# Side-chain edits in a minibinder against a bacterial isochorismatase

The target was a bacterial isochorismatase.

Target sequence: MPIPPIRPYEIPDPADLPPRRDGWSTDPQRSILLIHDMQSYFVDAFEGAPLPDVVANIRAIRDTCDRLSIPTVYSAQPPRQDPEVRGLLTERWGTGIATDDEAAIVAPLAPRPDDLHTVKWRYSAFVRSDLGQTMQELGRDHLIITGIYAHIGCMLTAADAFMRDIRPFLVSDAVADFSAAEHRHTVKYVNEACGAALTTAELLKDLGGTTVDPAC

Starting minibinder: SALEREVALLYHQLKSLMKPIMTALGLGDQIYDAQERLRQLGTYEAKAEAIARFVARAAREHPDNPRVQELAEAFFATYAKFQEADERFERSQ

The two are predicted to dock like this:
């Protein structure tokens, strides 16, 4: 079954969402930013809101991460996957991305030469990828999760991070999903089971509150 | 150590540039296996050199592919930074 068209919805109001887990805040020295599967193929399913706001929030987060020397990693599914390698995803979603243009990260979030990349093969960005090893080798065990789709790849990546003793921070207004209900489900699941879900504003405050002044 | 983490970051930036080059050459389905083969090498220097040989060959064999040429240029700019950082790290040992 292909990805359905995603009708516009409003990002769930933070007042209607569970609060993040007490005592969980991000540390710039331990963090990596994940921009998860923001490829044209997946983004083009959105008919409008909340995607423009989500993209703007991801940009704001990336800009702050750059100022704090927090690496950015992009996950992306390859085009023209062999059905044998793609496995059960073909039965659920069809054959996937067909072209290099469809596989490209959307222009507002275009990767820079210094950005990191990991190949997305399964729902969790850690499965069959170098993400876990990369984080270990960089000495970073906080994962800031942004992108699409919230209740699938984003949520399952958060759960997988937790099982690896990596603290996931899912940014509730920098993810998007098929519906408001699935979006709310993701926030609830992450806060209750495996990590912290927080807004862009809360994340930027956490990162700013732990900033060490540069020597001048 | 901060030097070791700097070398690791630059290495992972070099490895990250291998993916779009392989994609531009129609080798996207081999990226994971290539990354697994790189893990078998012992040092960041050996891994980065193996990638550099692949990128140099890709650029040489595809002179009319502007995407490959652009990515190779970015790769070798980062490779120079990696070599400088790796040398500093080795001196610190």
């Amino acid at each position: 079954m292909p990805i359905p068209p995603i009708r516009p919805y409003e990002i769930p109001d933070p007042a209607d969402l569970p609060p993040r887990r007490d005592g969980w805040s991000t540390d710039p020295q331990r963090s990596i930013l994940l921009i998860h599967d923001m490829q044209s193929y997946f983004v083009d399913a959105f008919e409008g809101a909340p995607l423009p706001d989500v993209v703007a929030n991801i940009r704001a987060i990336r800009d702050t991460c750059d100022r704090l020397s927090i690496p950015t990693v992009y996950s992306a599914q390859p085009p023209r996957q062999d059905p044998e390698v793609r496995g059960l995803l073909t039965e659920r979603w069809g054959t996937g991305i067909a072209t290099d243009d469809e596989a490209a990260i959307v222009a507002p979030l275009a990767p820079r030469p210094d950005d990191l990349h990991t190949v997305k093969w399964r729902y969790s960005a850690f499965v069959r990828s170098d993400l876990g090893q990369t984080m270990q080798e960089l000495g970073r065990d906080h994962l800031i999760i942004t992108g699409i789709y919230a209740h699938i790849g984003c949520m399952l990546t958060a759960a997988d991070a937790f099982m690896r003793d990596i603290r996931p921070f899912l940014v509730s207004d920098a993810v998007a999903d098929f519906s408001a209900a699935e979006h709310r489900h993701t926030v609830k699941y992450v806060n209750e089971a495996c990590g912290a879900a927080l807004t862009t504003a809360e994340l930027l405050k956490d990162l700013g509150g732990t900033t060490v002044d540069p020597a001048c | 150590s901060a030097l070791e983490r700097e070398v690791a970051l630059l290495y992972h930036q070099l490895k990250s540039l291998m993916k779009p080059i392989m994609t531009a050459l129609g080798l996207g389905d081999q990226i994971y296996d290539a990354q697994e083969r790189l893990r078998q090498l012992g040092t960041y220097e050996a891994k980065a050199e193996a990638i550099a040989r692949f990128v140099a060959r890709a650029a040489r064999e595809h002179p009319d592919n502007p995407r490959v040429q652009e990515l190779a240029e970015a790769f070798f700019a980062t490779y120079a930074k990696f070599q400088e950082a790796d040398e500093r790290f080795e001196r610190s040992q």

All structures and effects on binding described here came from computational prediction, so they are plausible estimates and not measurements.

## Variant 1: His12Arg

His12Arg, in the binder's first helix, was predicted to be deleterious relative to the starting design. The original histidine lay against Thr134 and formed a hydrogen bond with Glu137, both on a helix of the target. Arginine might seem a natural partner for that glutamate, but the variant yielded no reliable model of the complex, so its contacts could not be assessed. Possibly the long, charged side chain fitted poorly this close to the target helix. The starting design remained the running best.

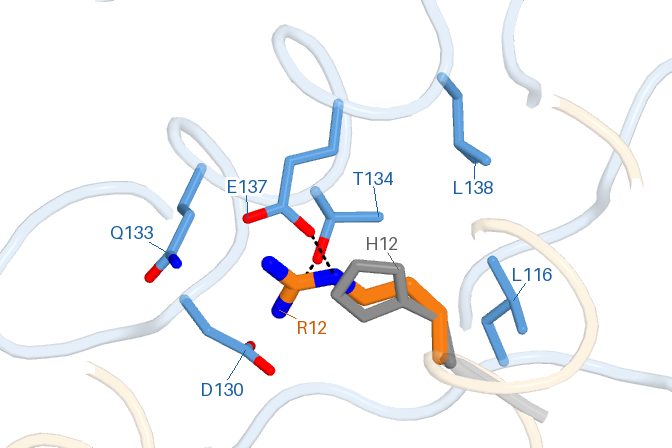
His12Arg near target Thr134, Glu137 and Leu138, with the old side chain in gray, the new one in orange and the target's residues in blue. These views use one predicted model apiece and draw its polar contacts as dashes; the text counts only contacts that most of the models share.

## Variant 2: Ala8Tyr

Replacing Ala8 with tyrosine was expected to reduce affinity. The alanine, one helical turn before position 12, only grazed the target's Glu137 and Leu138. Such light contact can mean either that there is space to fill or that only a small side chain fits. With tyrosine the binder could not be placed with confidence, which hinted at a shortage of room, and the edit was dropped.

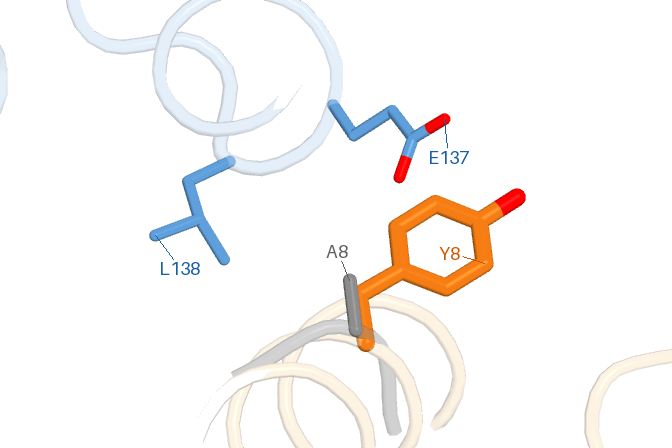
Ala8Tyr beside Glu137 and Leu138 of the target.

## Variant 3: Ser16Trp

Ser16Trp was computed to be strongly unfavorable. In the first helix of the running best, Ser16 rested on Leu116 and His117 of a target strand and was hydrogen-bonded to the backbone of His117. A serine that reaches the partner's main chain usually sits very close to it. Tryptophan gave no dependable bound structure, probably because its large ring system could not fit into so narrow a gap.

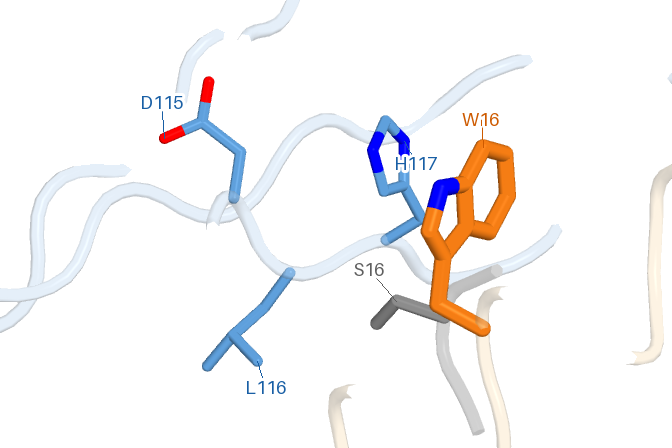
Ser16Trp with target residues Asp115, Leu116 and His117.

## Variant 4: Ser16Asn

The more conservative Ser16Asn edit was also predicted to be deleterious, though less severely than tryptophan. Asparagine can both donate and accept hydrogen bonds, so in principle it could have taken over the bond to the target's His117 backbone. However, its amide is bulkier than a hydroxyl and holds its polar atoms farther from the helix. The binding mode was again uncertain, and polarity alone did not seem enough to replace serine.

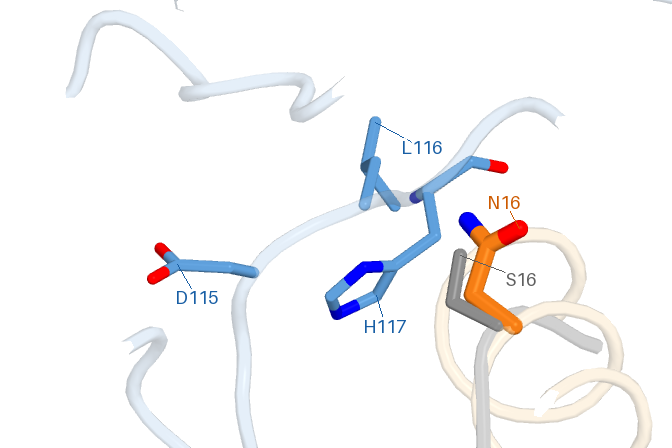
Ser16Asn next to the target segment from Asp115 to His117.

## Variant 5: Ser16Leu

A large loss of affinity was expected for Ser16Leu. A hydrophobic side chain could look attractive next to the target's Leu116, but leucine needs more space than serine and has no polar group to offer the His117 backbone. No convincing placement of the binder emerged, leaving the costs of added bulk and lost polarity impossible to separate. Serine was retained.

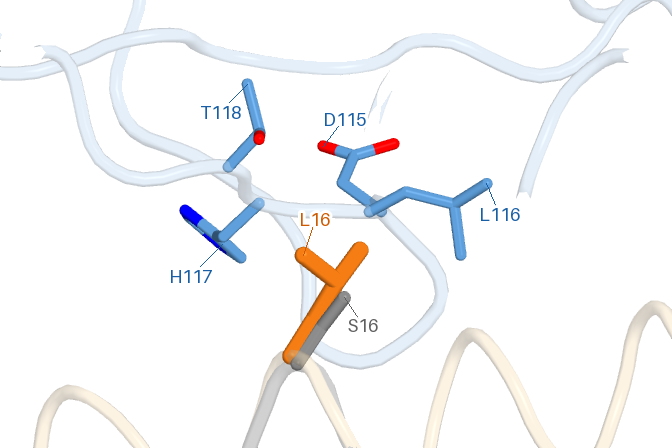
Ser16Leu laid onto the earlier design's pose, with target Asp115, Leu116, His117 and Thr118.

## Variant 6: Ala8Trp

Ala8Trp was computed to be highly unfavorable. Where alanine had just brushed Glu137 and Leu138 at the end of the target helix, tryptophan left the complex without a well-defined arrangement. The larger of the aromatic residues tried here thus carried the larger penalty, consistent with crowding. The starting design was still the running best.

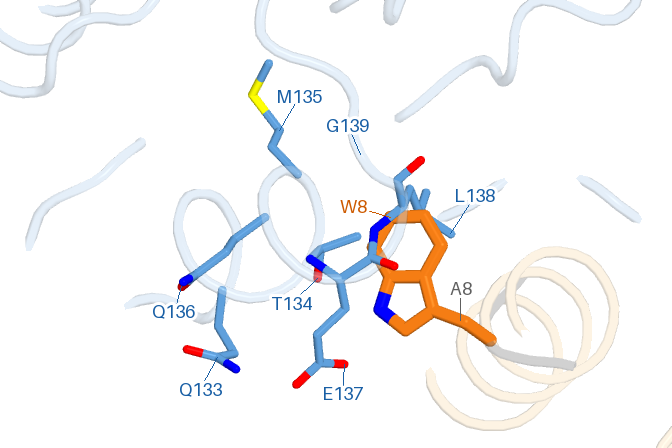
Ala8Trp superimposed on the earlier design's pose, alongside target residues Gln133 to Gly139.

## Variant 7: His12Val

His12Val was expected to enhance affinity greatly. Histidine had touched the target's Thr134 and hydrogen-bonded to Glu137. Valine gave up that bond but packed against Leu116, Thr134, Glu137 and Leu138, spanning the target's strand and helix. A compact, branched side chain appeared to suit this largely nonpolar patch better than an imidazole ring or the long arginine tried earlier.

Other contacts shifted as well. The binder's Lys15 gained a hydrogen bond to target Thr134 and a salt bridge to Glu137, while Asp29, in the binder's second helix, gained a hydrogen bond to the backbone of target Asp82. Binder Arg5 and Gln13 lost their packing against Leu138 and Asp114, respectively, and binder Tyr44 lost its hydrogen bond to Glu137. The benefit may therefore have come partly from a resettling of the whole interface. This variant became the running best.

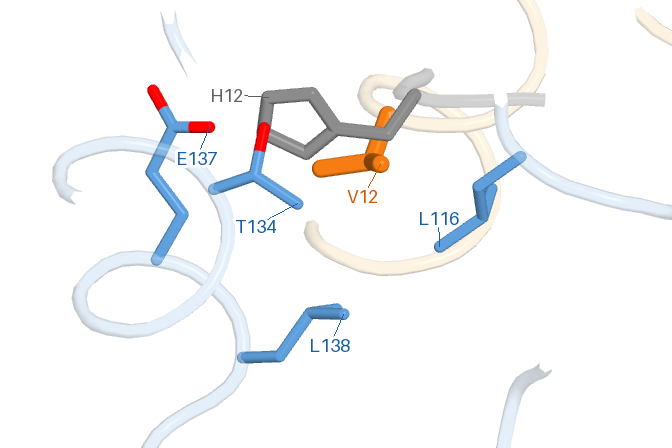
His12Val among target residues Leu116, Thr134, Glu137 and Leu138.

## Variant 8: Ser16His

With Val12 in place, Ser16His was predicted to be strongly deleterious. Serine's close fit against the target's Leu116 and its bond to the His117 backbone gave way to a complex that could not be modelled reliably. Aromatic, aliphatic and polar replacements had now all fared worse at this position. Each was larger than serine, making limited space the simplest shared explanation, although the hydroxyl may also have mattered.

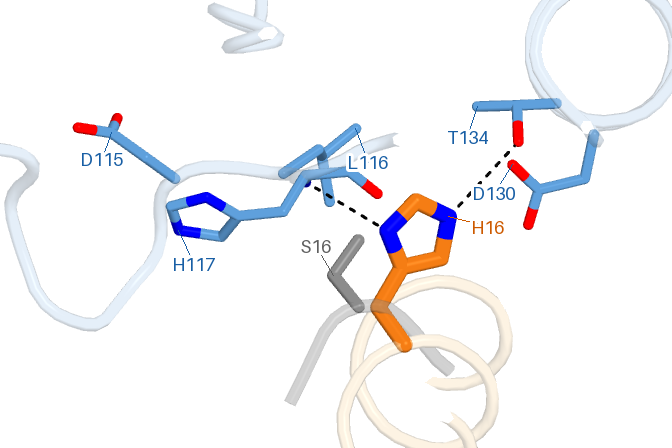
Ser16His with Asp115, Leu116, His117, Asp130 and Thr134 of the target.

## Variant 9: Lys15Phe

Lys15Phe was expected to reduce affinity sharply. In the running best, this first-helix lysine packed against the target's Asp130, formed salt bridges with Asp130 and Glu137, and hydrogen-bonded to Thr134. Phenylalanine kept only the packing against Asp130. The binder's Val12 also lost contact with Thr134 and Glu137, and its Asp29 lost the bond to the Asp82 backbone.

An uncharged ring cannot compensate nearby carboxylates, and it may hinder their access to water. That probably explained much of the penalty on this acidic stretch of the target. Lysine was kept.

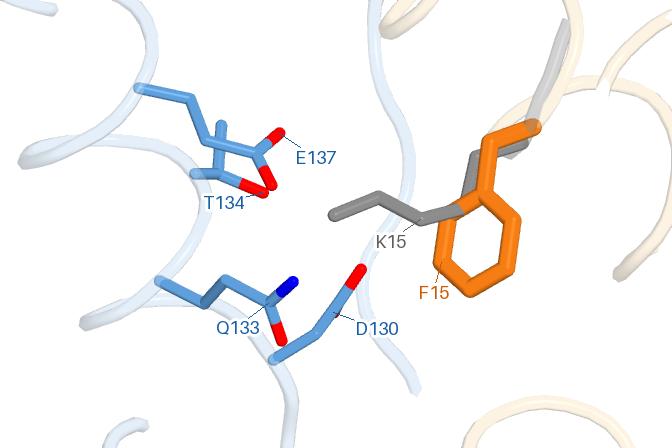
Lys15Phe facing target Asp130, Gln133, Thr134 and Glu137.

## Variant 10: Thr23Ile

Thr23Ile, farther along the first helix, was computed to be favorable. Threonine had touched Pro79 in a target loop, whereas isoleucine lay against both Pro78 and Pro79. Elsewhere, binder Gln13 regained its packing against target Asp114.

Proline rings present a nonpolar surface and have no backbone NH to donate to a hydroxyl. Isoleucine keeps threonine's branching at the beta carbon while replacing the hydroxyl with a longer hydrocarbon arm, which plausibly covered these rings better. The edit was carried forward, making His12Val/Thr23Ile the running best.

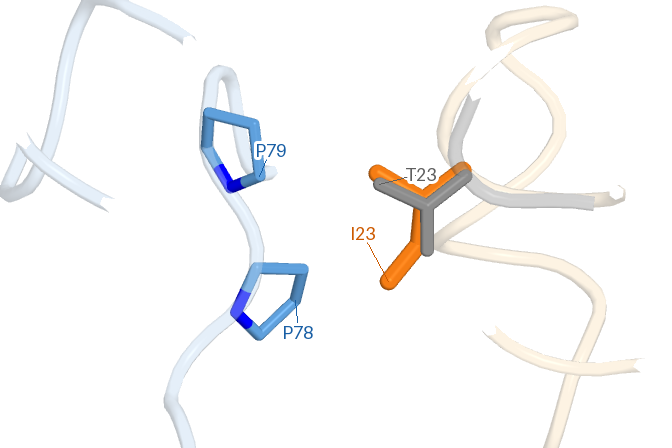
Thr23Ile beside the target's Pro78 and Pro79.

## Variant 11: Val12Thr

Val12Thr was predicted to be neutral. Threonine, which has nearly the shape of valine, preserved the contacts with target Leu116 and Thr134 but no longer packed against Glu137 or Leu138. Since a hydroxyl was tolerated, compact shape seemed to matter more here than a purely hydrophobic character. With no clear gain, valine stayed.

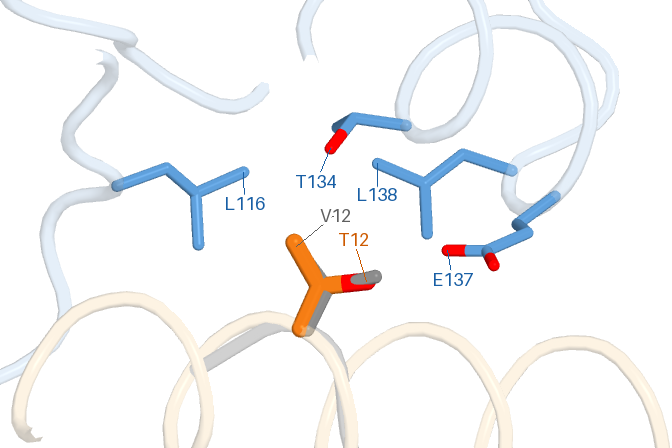
Val12Thr with target Leu116, Thr134, Glu137 and Leu138.

## Variant 12: Ile23Met

Exchanging Ile23 for methionine was computed to be unfavorable. Methionine still reached the target's Pro78 but lost Pro79. In addition, binder Gln13 stopped packing against Asp114 and Leu116, and binder Asp29 lost its bond to the Asp82 backbone. Both side chains are hydrophobic and similar in size, so the difference probably lay in shape, with the flexible, unbranched methionine covering the prolines less well. Isoleucine was retained.

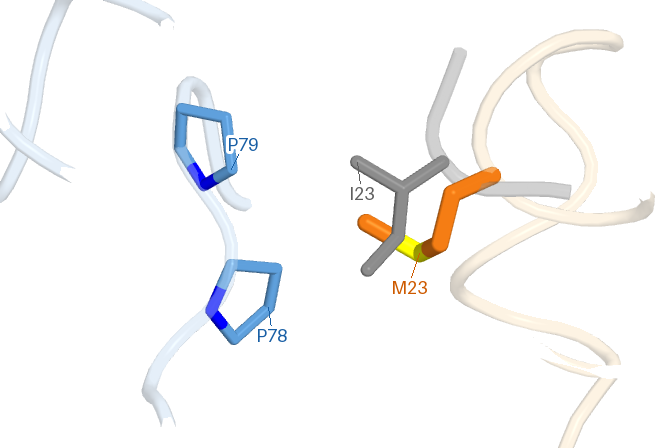
Ile23Met next to Pro78 and Pro79 in the target loop.

## Variant 13: Leu9Tyr

Leu9Tyr was expected to leave affinity essentially unchanged. In the running best, this first-helix leucine contacted the target's Leu138. Tyrosine contacted both Leu138 and Leu116, while binder Gln13 lost its packing against Asp114. Position 9 apparently had room for an aromatic ring, unlike the adjacent position 8, but the extra contact brought no net predicted benefit and the edit was not adopted.

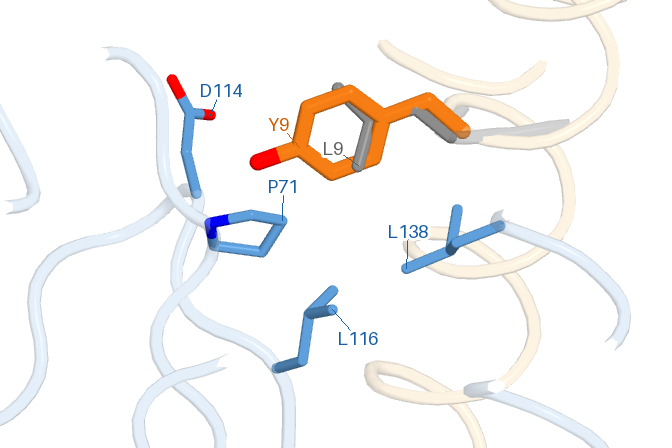
Leu9Tyr with target residues Pro71, Asp114, Leu116 and Leu138.

## Variant 14: Val12Ile

For Val12Ile, the computed effect was neutral. Isoleucine packed against target Leu116, Thr134 and Leu138, but not Glu137. The binder's Leu9 gained contact with Leu116, while its Lys15 lost the hydrogen bond to Thr134 and the salt bridge to Glu137. These changes may have offset each other, or those particular lysine contacts may have contributed little. Valine remained in the running best, though all three beta-branched residues seemed to suit the site.

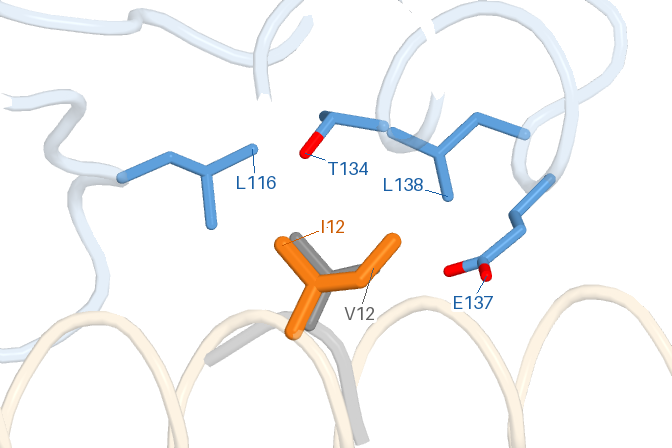
Val12Ile amid the target's Leu116, Thr134, Glu137 and Leu138.

## Variant 15: Ala8Gly

Ala8Gly was predicted to be deleterious. Like alanine, glycine made only glancing contact with the target's Glu137 and Leu138. Binder Gln13, however, lost its hydrogen bond to the Asp114 backbone and its packing against Asp114 and Leu116. The local contacts did not explain the result, but glycine favors helices much less than alanine and may have loosened the first helix. Alanine was kept, perhaps because it was both small enough to fit and supportive of the helix.

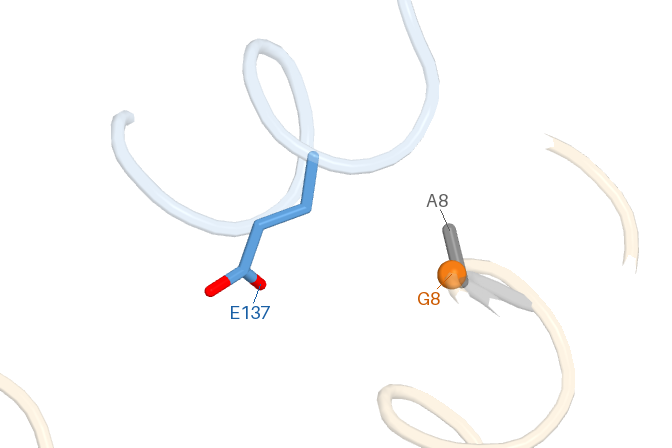
Ala8Gly near Glu137 of the target.

## Variant 16: Gln13Met

No appreciable change in affinity was expected from Gln13Met. The glutamine, in the first helix, had hydrogen-bonded to the backbone of Asp114 in a target loop and packed against Asp114 and Leu116. Methionine, similar in length but lacking the amide, kept only the packing against Asp114. The hydrogen bond thus appeared dispensable, perhaps because water could satisfy the same backbone group. Glutamine stayed in place.

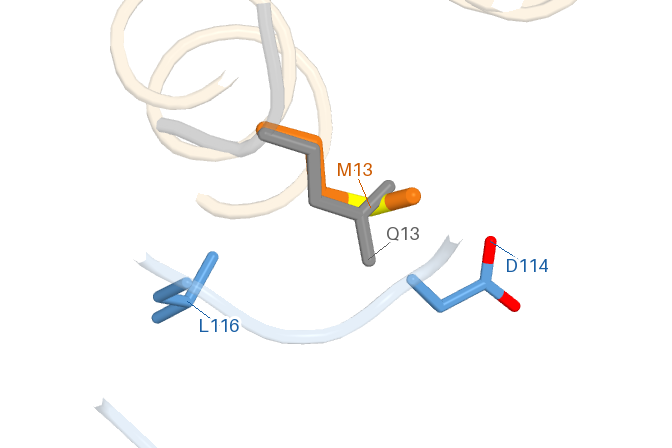
Gln13Met with target Asp114 and Leu116.

## Variant 17: Pro20Leu

Pro20Leu was predicted to be beneficial. Proline had made no consistent contact with the target, whereas leucine packed against His117 on the strand. Meanwhile, binder Val12 lost contact with Glu137 and Leu138, and binder Lys15 lost its packing against Asp130.

Position 20 lies within the first helix, where proline cannot donate the usual backbone hydrogen bond and tends to introduce a bend. Leucine may have helped through the new contact, through a more regular helix, or both. The edit joined His12Val and Thr23Ile in the running best.

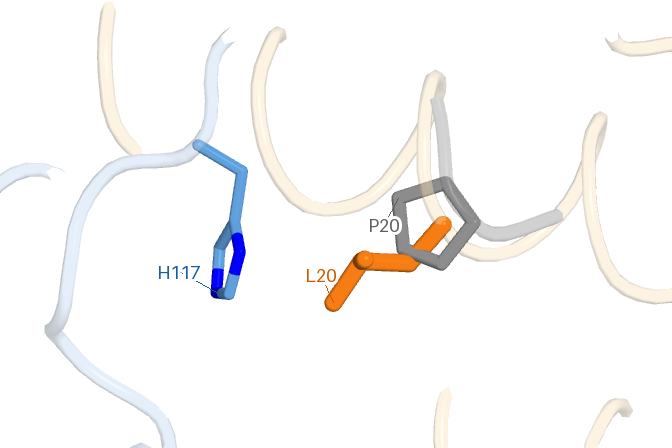
Pro20Leu beside the target's His117.

## Variant 18: Gln13Met with Leu20 present

On the new running best, Gln13Met was again computed to be neutral. This time methionine preserved the packing against both target Asp114 and Leu116, losing only the hydrogen bond to the Asp114 backbone. The agreement between the two backgrounds supported the inference that position 13 did not require an amide. The edit was not carried forward.

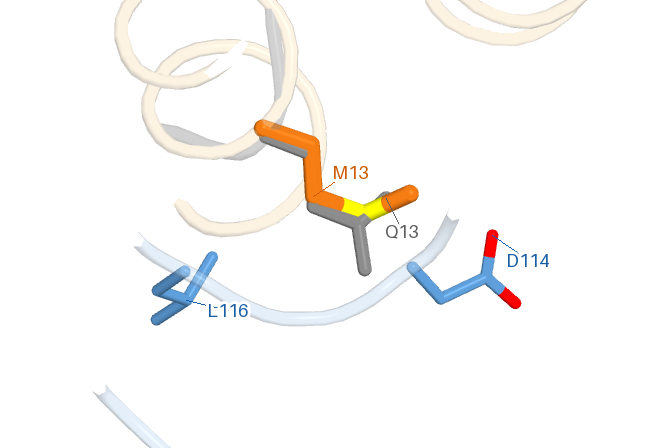
Gln13Met in the Leu20 background, with Asp114 and Leu116 of the target.

## The final design

The best design overall was His12Val/Pro20Leu/Thr23Ile. It had a confidently modelled interface and was expected to have much higher affinity than the starting design.

Final sequence: SALEREVALLYVQLKSLMKLIMIALGLGDQIYDAQERLRQLGTYEAKAEAIARFVARAAREHPDNPRVQELAEAFFATYAKFQEADERFERSQ

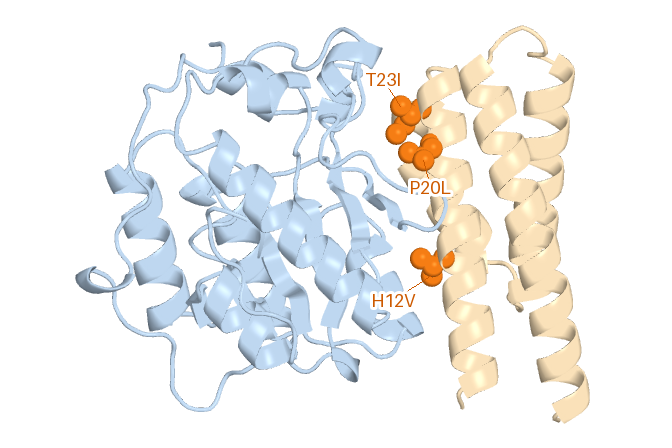
The whole final complex, with the target in pale blue, the binder in pale orange and the side chains that differ from the start as orange spheres.

## What this target wants from a binder

In the final model, the binder's first helix carried most of the interface, and the predictions favored close-fitting side chains along it. Position 12 was best served by a compact, beta-branched residue against target Leu116 and Thr134, with valine, threonine and isoleucine about equal. Serine was preferred at position 16, close to the His117 backbone, and lysine at position 15, opposite Asp130. Leucine suited position 20 against His117, and isoleucine suited position 23 at the Pro78 and Pro79 loop. Positions 9 and 13 were more permissive, accepting tyrosine and methionine, respectively, without predicted gain.

Other binder residues made contacts that no edit tested. Arg5 met target Glu137 and Leu138, while Lys19 bonded to the His117 backbone, lay against Val119 and formed a salt bridge with Asp130. In the second helix, Ile31, Tyr32 and Gln35 touched target Val119, Arg128 and Asp130, respectively. Binder Asp29 contacted Val85 and bonded to the Asp82 backbone, despite the like charges of the two aspartates.

The predictions argued against larger side chains at position 16, aromatic residues or glycine at position 8, histidine or arginine at position 12, and phenylalanine in place of Lys15. They also disfavored proline at position 20 and, relative to isoleucine, threonine or methionine at position 23. Overall, they favored snug, mostly nonpolar packing along a regular helix, with a small residue next to the target's strand and positive charge facing Asp130.